# Nanobody mutations against a SUKH-3 domain-containing protein

The target was a SUKH-3 domain-containing protein from Actinomycetes.

Target sequence: MRGPWRMRFAEAGLIMHEAAERFLAEFGGLYVNVHGPGISVARTPFEFDPELLIGEEDRFTAWSEEIGRHIFPLGELDEGRHDLGIDEFSEIYLVDRWAATFGRMPQAMENLVLGVKPRRLTG

Starting nanobody, numbered sequentially along the chain: QVQLQESGGGLVQAGGSLRLSCAASGNILSIYATGWYRQAPGKEREFVAAIYSSGYTIYADSVKGRFTISRDNAKNTVYLQMNSLKPEDTAVYYCASNSKIYWGQGTQVTVSS

This is the structural model for those sequences.
Amino acid sequence: MRGPWRMRFAEAGLIMHEAAERFLAEFGGLYVNVHGPGISVARTPFEFDPELLIGEEDRFTAWSEEIGRHIFPLGELDEGRHDLGIDEFSEIYLVDRWAATFGRMPQAMENLVLGVKPRRLTG
Amino acid sequence: QVQLQESGGGLVQAGGSLRLSCAASGNILSIYATGWYRQAPGKEREFVAAIYSSGYTIYADSVKGRFTISRDNAKNTVYLQMNSLKPEDTAVYYCASNSKIYWGQGTQVTVSS
């Protein structure tokens, strides 16, 4: 019975879907400290811990409605400059005042590690 | 389009029990990650309970020990068993699946003293 962020997100209407559960079971708590040139953008650190995104719930519900997907909070990119999320199809998103997609797993993880620019979403 | 239909509400005396149902209709099954919310007159909607795809459950403090959420995959239905009901549990109860919550008509639960 752990995960105070689960209650906080559920209270905001963010109920953790199966893709998020599987992702966090495998990668939750991971901090990846990469730097330097990437394939199309610089590689930057990222971390998977939904607790870091407590307080950001409205951003995720708003983007979920805009995109038509259930985007659940995963963690942070670039020392907290951007939020990361995952939808019910295992697609990984950069979430900010704008949104972009790294694609679906497992390619999304490679794109994060190797410095591939995410595709900005229209809409 | 997927629709979730709440049922099972009614009038019950304090200390009684009710079982609410949330069933998916239409062409897809969307019951696996399901939450219950409630709204009393003049109050904001509040979280009651949720069941995740894994079967993990969470409950608001106000209902722990009295309410139990469960899922019957064969019937594509999630249940909220409400025991030891109190007048404070009086509200319209809504279910929601996935992150997108809509509040249709819900099902009324009225607990008299």

All structures and binding effects here were computed, not measured.

## Round 1: I58->V

I58->V in CDR2 was predicted to diminish binding sharply. Isoleucine had rested against the target's helical residue M7, whereas the variant could not be placed reliably. Valine, one carbon smaller, may have fallen short of this hydrophobic partner.

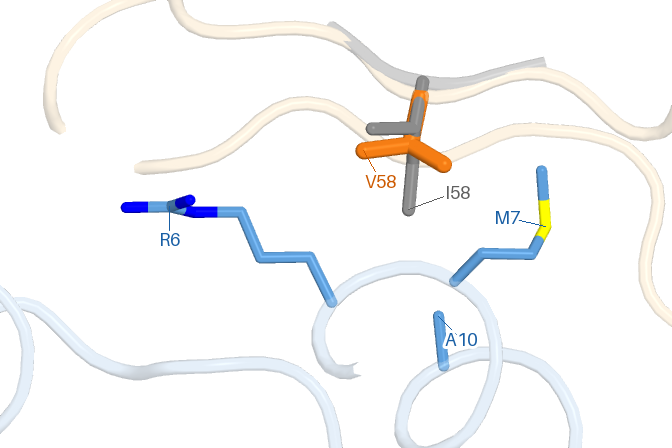
I58->V, with the old side chain gray, the new one orange, and target R6, M7 and A10 blue. Dashes in these pictures mark polar contacts in a single prediction; the description keeps to bonds found in a majority of the models.

## Round 2: S54->N

Predicted binding diminished with S54->N in CDR2. Serine had hydrogen-bonded to target E21 through both backbone and hydroxyl. No dependable pose emerged with asparagine, whose longer side chain perhaps disturbed that arrangement.

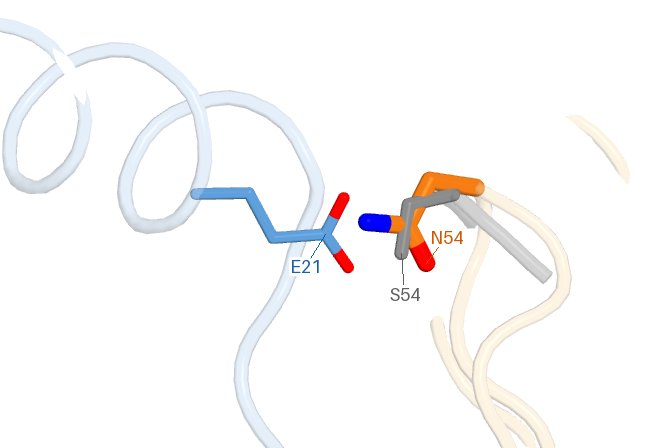
S54->N beside target E21.

## Round 3: I101->Y

The CDR3 mutation I101->Y left predicted binding essentially unchanged. Isoleucine had lacked a steady partner, while tyrosine leaned against target E65, and binder I31 gained a backbone hydrogen bond with target E18. These additions brought no evident benefit, and the mutation was dropped.

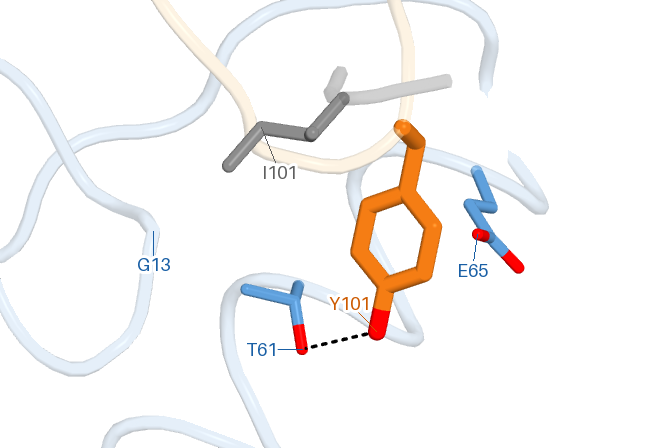
I101->Y with target G13, T61 and E65.

## Round 4: Y52->K

Y52->K in CDR2 was predicted to diminish binding greatly. The ring had lain against target R6, I15, M16 and E21; the lysine variant had no trustworthy pose. A flexible, charged chain probably could not replace a broad ring on this partly hydrophobic patch.

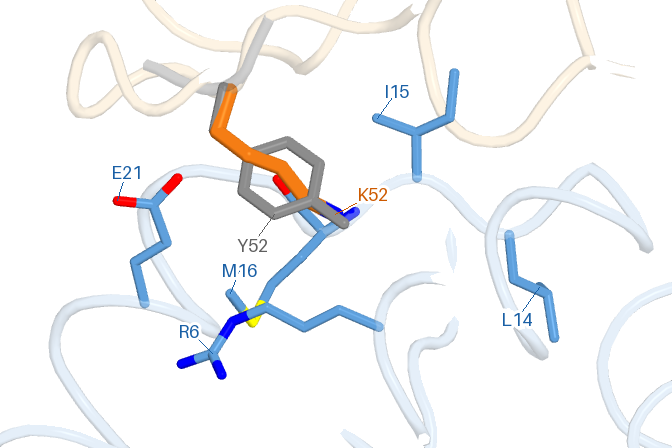
Y52->K laid onto the earlier pose, with target R6, I15, M16 and E21.

## Round 5: S53->R

With S53->R in CDR2, modelled binding diminished. Arginine preserved serine's contact with target E18 and backbone hydrogen bond to target E21, and added a salt bridge to E18. However, it also approached target R22, where repulsion may have outweighed the gain.

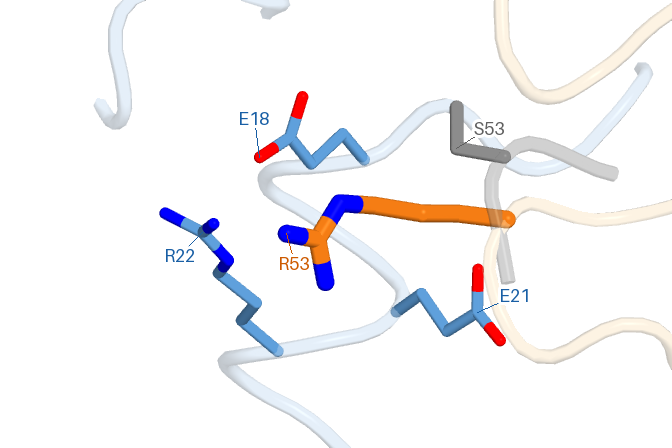
S53->R among target E18, E21 and R22.

## Round 6: G35->E and S53->N

Together, G35->E in CDR1 and S53->N in CDR2 were predicted to diminish binding severely. Glycine had grazed target I15, and serine had engaged target E18 and E21. The variant's placement was uncertain. A charge beside hydrophobic I15 may have been costly, but neither mutation was tested alone.

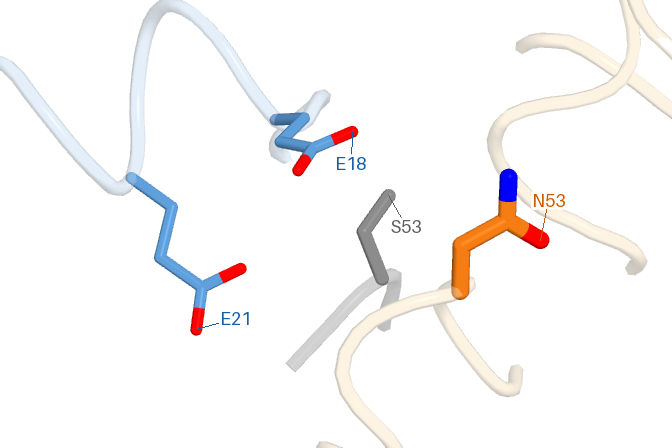
S53->N with target E18 and E21.

## Round 7: Y56->S

Y56->S in CDR2 was predicted to boost binding and became the first mutation in the working design. Tyrosine had pressed against target R6, whereas serine only brushed target E21. Binder N98 gained contact with target H17, suggesting that removing the ring let the nanobody settle differently.

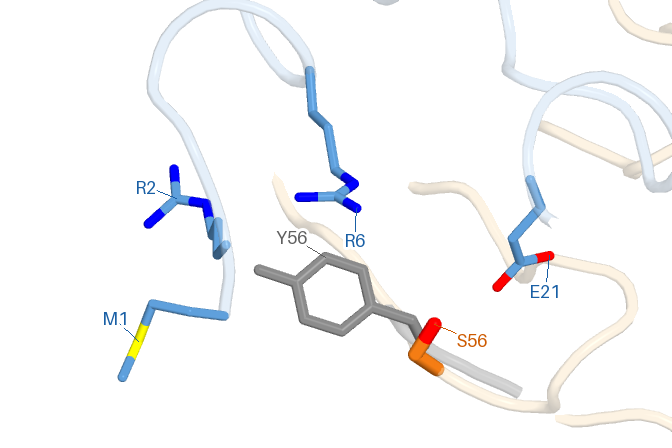
Y56->S with target R2, R6 and E21.

## Round 8: I58->V

Repeated alongside S56, I58->V sharply diminished predicted binding. Isoleucine had still touched target M7, and valine again yielded no reliable pose. The nearby CDR2 change apparently had not relieved the need for isoleucine's reach.

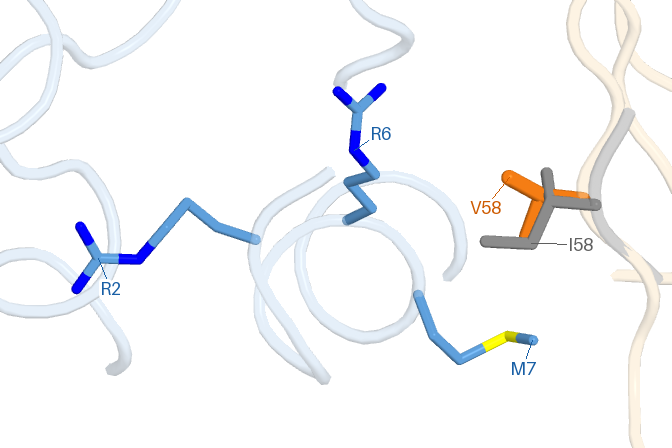
I58->V with target R2, R6 and M7.

## Round 9: S54->G

S54->G in CDR2 was predicted to diminish binding. Serine's hydrogen bond to target E21 gave way to a faint contact, suggesting that the hydroxyl mattered and small size alone was insufficient.

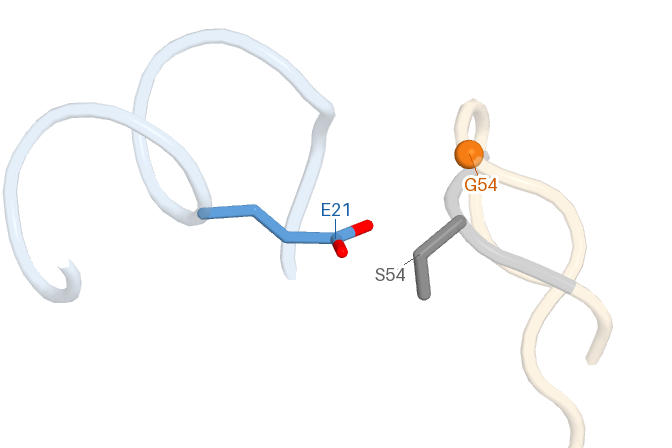
S54->G next to target E21.

## Round 10: S54->W

Computed binding diminished steeply with S54->W. The hydrogen-bonding partner of target E21 became a bulky ring, and no convincing pose remained. Along with asparagine and glycine, this pointed to a site suited to serine's short hydroxyl group.

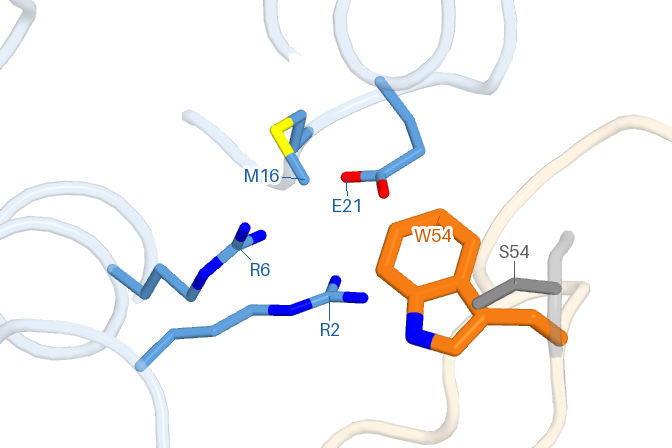
S54->W with target R2, R6, M16 and E21.

## Round 11: N98->V

In CDR3, N98->V was predicted to diminish binding. Valine retained asparagine's contacts with target I15, H17 and H70, and even added a backbone hydrogen bond to H70. The contacts did not explain the loss.

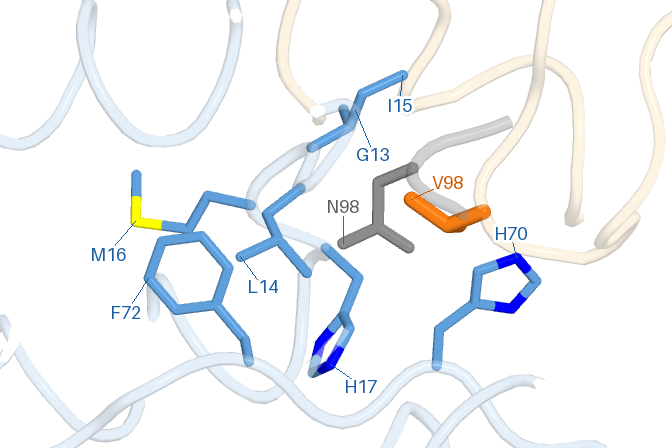
N98->V near target I15, H17 and H70.

## Round 12: A33->G

A33->G in CDR1 was predicted to boost binding greatly and joined the working design. Like alanine, glycine only skimmed target I15, M16 and H17. However, binder I31 gained a backbone hydrogen bond with target E18, and binder Y52 gained contact with target E21. Losing the methyl group may have let the loop fit the target's backbone better.

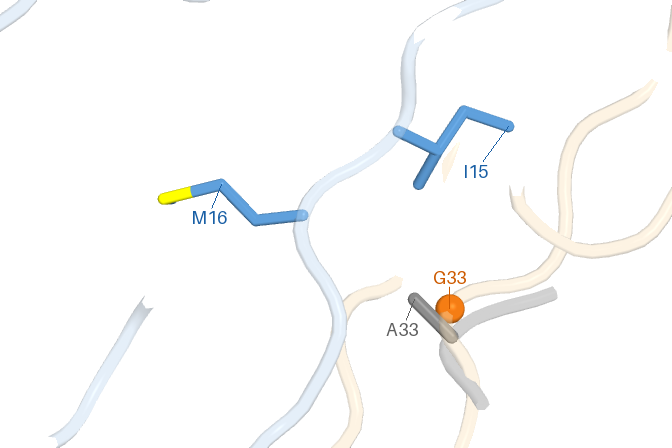
A33->G beside target I15 and M16.

## Round 13: I58->V

With G33 and S56 in place, I58->V diminished predicted binding, though less severely than before. Isoleucine had reached target R6 and M7, but valine reached only M7, again suggesting that the extra carbon was useful.

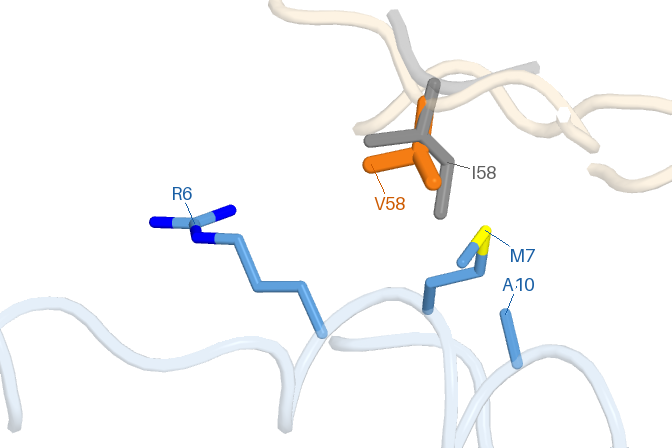
I58->V facing target R6, M7 and A10.

## Round 14: A50->L and Y59->E

The CDR2 pair A50->L and Y59->E was predicted to diminish binding sharply. Leucine pressed on target I15, which alanine had only grazed, while position 59 stayed marginal to target M7. Binder Y32 and K100 picked up target H17 and G13, respectively, but binder Y37 and Y52 lost I15. Leucine may have crowded those rings out, although the new charge could also have contributed.

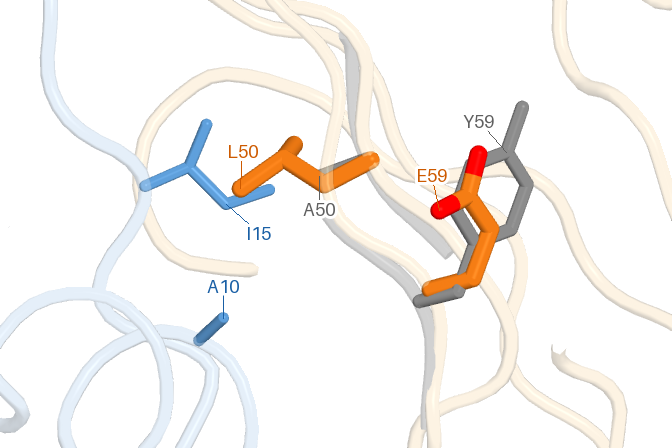
A50->L and Y59->E with target A10 and I15.

## Round 15: Y32->L

Modelled binding diminished after Y32->L in CDR1. Tyrosine had lain against target H70 and E88, whereas leucine made only glancing contact with target H17 and E88. It probably lacked the reach and polar tip suited to these loop residues.

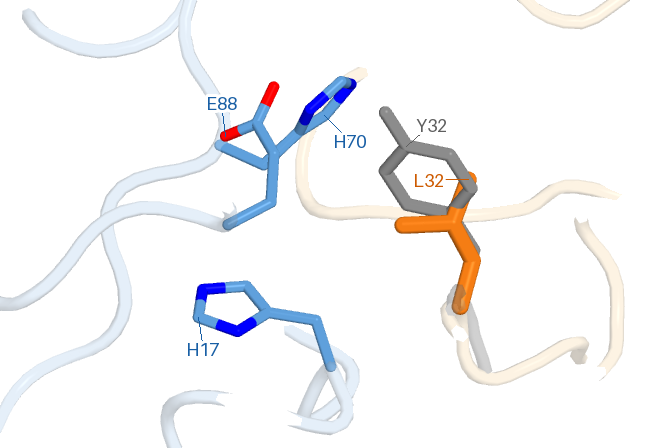
Y32->L with target H17, H70 and E88.

## Round 16: G33->T and Y52->F

Combining G33->T in CDR1 with Y52->F in CDR2 was predicted to diminish binding greatly. Glycine had skirted target I15 through H17, and tyrosine had covered target R6, I15, M16 and E21. The variant could not be positioned with confidence. Crowding by threonine would fit glycine's advantage over alanine, but the lost tyrosine hydroxyl could not be ruled out.

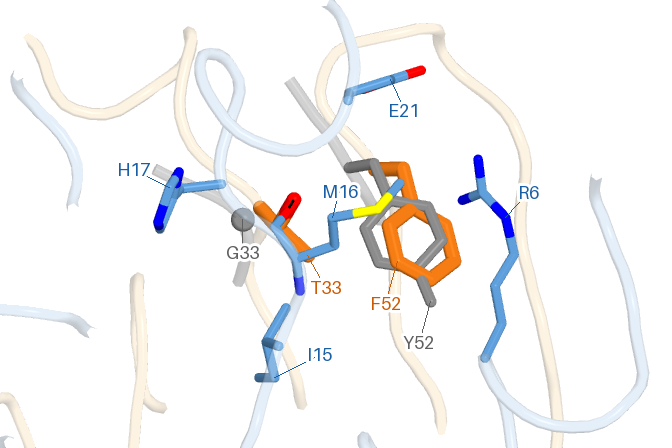
G33->T and Y52->F near target I15, M16, H17 and E21.

## Round 17: S99->N

S99->N in CDR3 made no appreciable difference to predicted binding and was not kept. Serine had lightly touched target G13 and H70. Asparagine nestled against target L14 and H70 and hydrogen-bonded to the backbone of target I71. The cost of stripping water from its amide may have cancelled those gains.

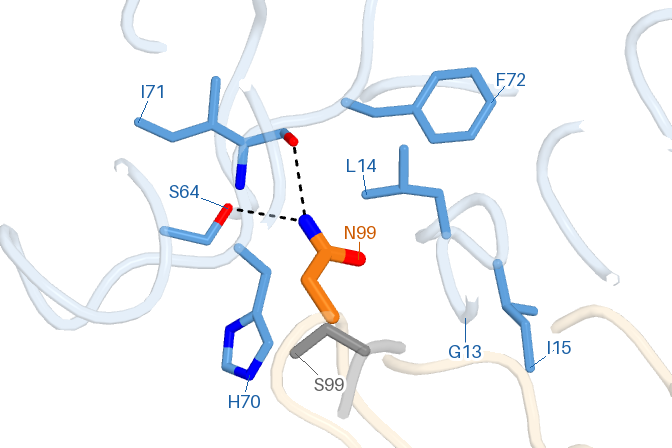
S99->N with target L14, H70 and I71.

## Round 18: I31->R and Y52->E

I31->R in CDR1 plus Y52->E in CDR2 was predicted to diminish binding. Position 31 kept its backbone hydrogen bond with target E18. Glutamate retained target M16 and formed a salt bridge with target R6, but sat near the like-charged target E21. Both it and binder Y37 lost target I15. Repulsion and poorer packing may have outweighed new contacts from binder S53 to target H17 and E18, though neither mutation was isolated.

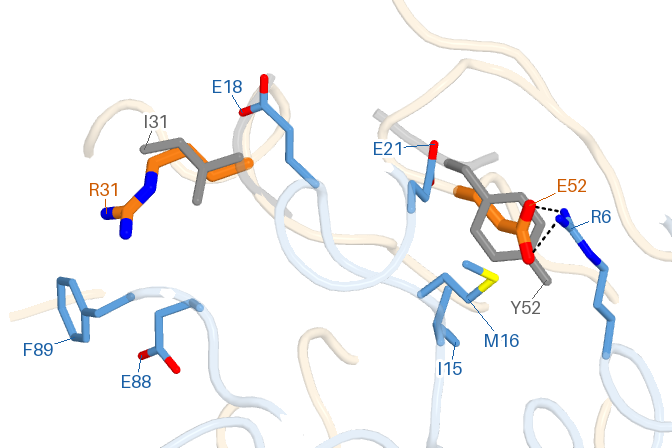
I31->R and Y52->E with target R6, I15, E18 and E21.

## Round 19: A96->T and I101->S

The CDR3 pair A96->T and I101->S was predicted to boost binding, and both were kept. Threonine, like alanine, merely brushed target I15. Serine touched and hydrogen-bonded to target E65, where isoleucine had made no steady contact, and binder S99 gained contact with target T61. The hydrogen bond offered a plausible explanation, but the gain belonged to the pair.

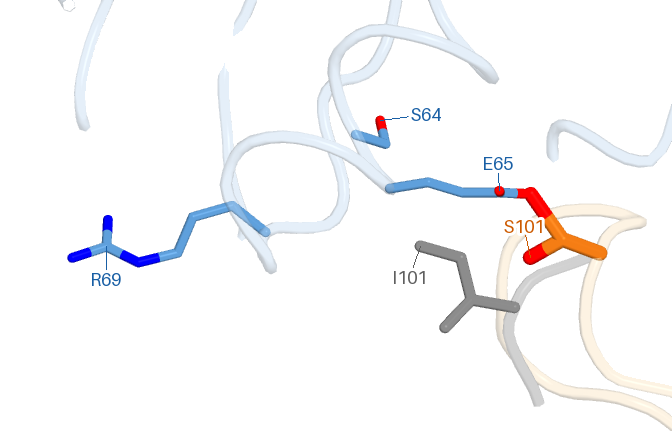
I101->S with target S64, E65 and R69.

## The final design and what the target favored

The best design carried A33->G, Y56->S, A96->T and I101->S. Together they were predicted to boost binding greatly over the start, with a confidently modelled interface.

Final sequence: QVQLQESGGGLVQAGGSLRLSCAASGNILSIYGTGWYRQAPGKEREFVAAIYSSGSTIYADSVKGRFTISRDNAKNTVYLQMNSLKPEDTAVYYCTSNSKSYWGQGTQVTVSS

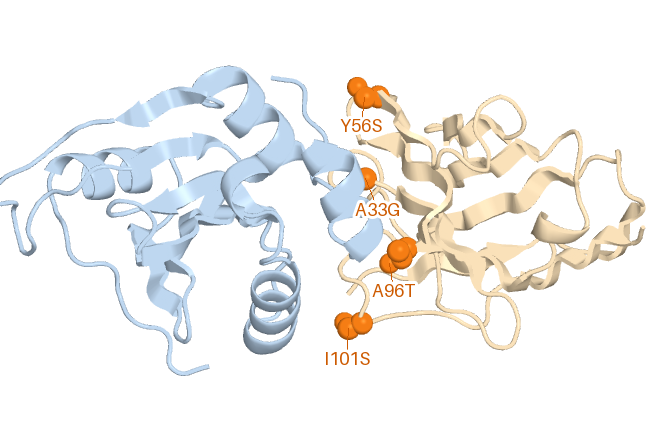
The final complex, with the target pale blue, the binder pale orange and the mutated side chains as orange spheres.

The predictions favored aromatic and hydrophobic side chains along the target's stretch from R6 to M16. Framework residue F47 covered target M7, A10 and E11, while framework Y37 met target A10, G13 and I15 and hydrogen-bonded to the A10 backbone. Binder Y52 spanned target I15, M16 and E21, and binder I58, consistently preferred to valine, reached target R6 and M7.

Around this patch, the models favored hydroxyl groups facing target glutamates: binder S53 and S54 at E21, Y32 at E88, and S101 at E65. Binder Y32 and N98 also met target H70, and binder S99 touched target T61. Small residues were preferred at binder positions 33 and 56, and the backbones of G33 and I31 paired with those of target M16 and E18, respectively.

The predictions argued against shortening binder I58, removing the rings at 32 or 52, or replacing the serines at 53 and 54. Added bulk at 35 or 50 was also suspect, though tested only in pairs. New salt bridges brought no net benefit where a like charge lay nearby, and extra contacts alone did not ensure stronger predicted binding.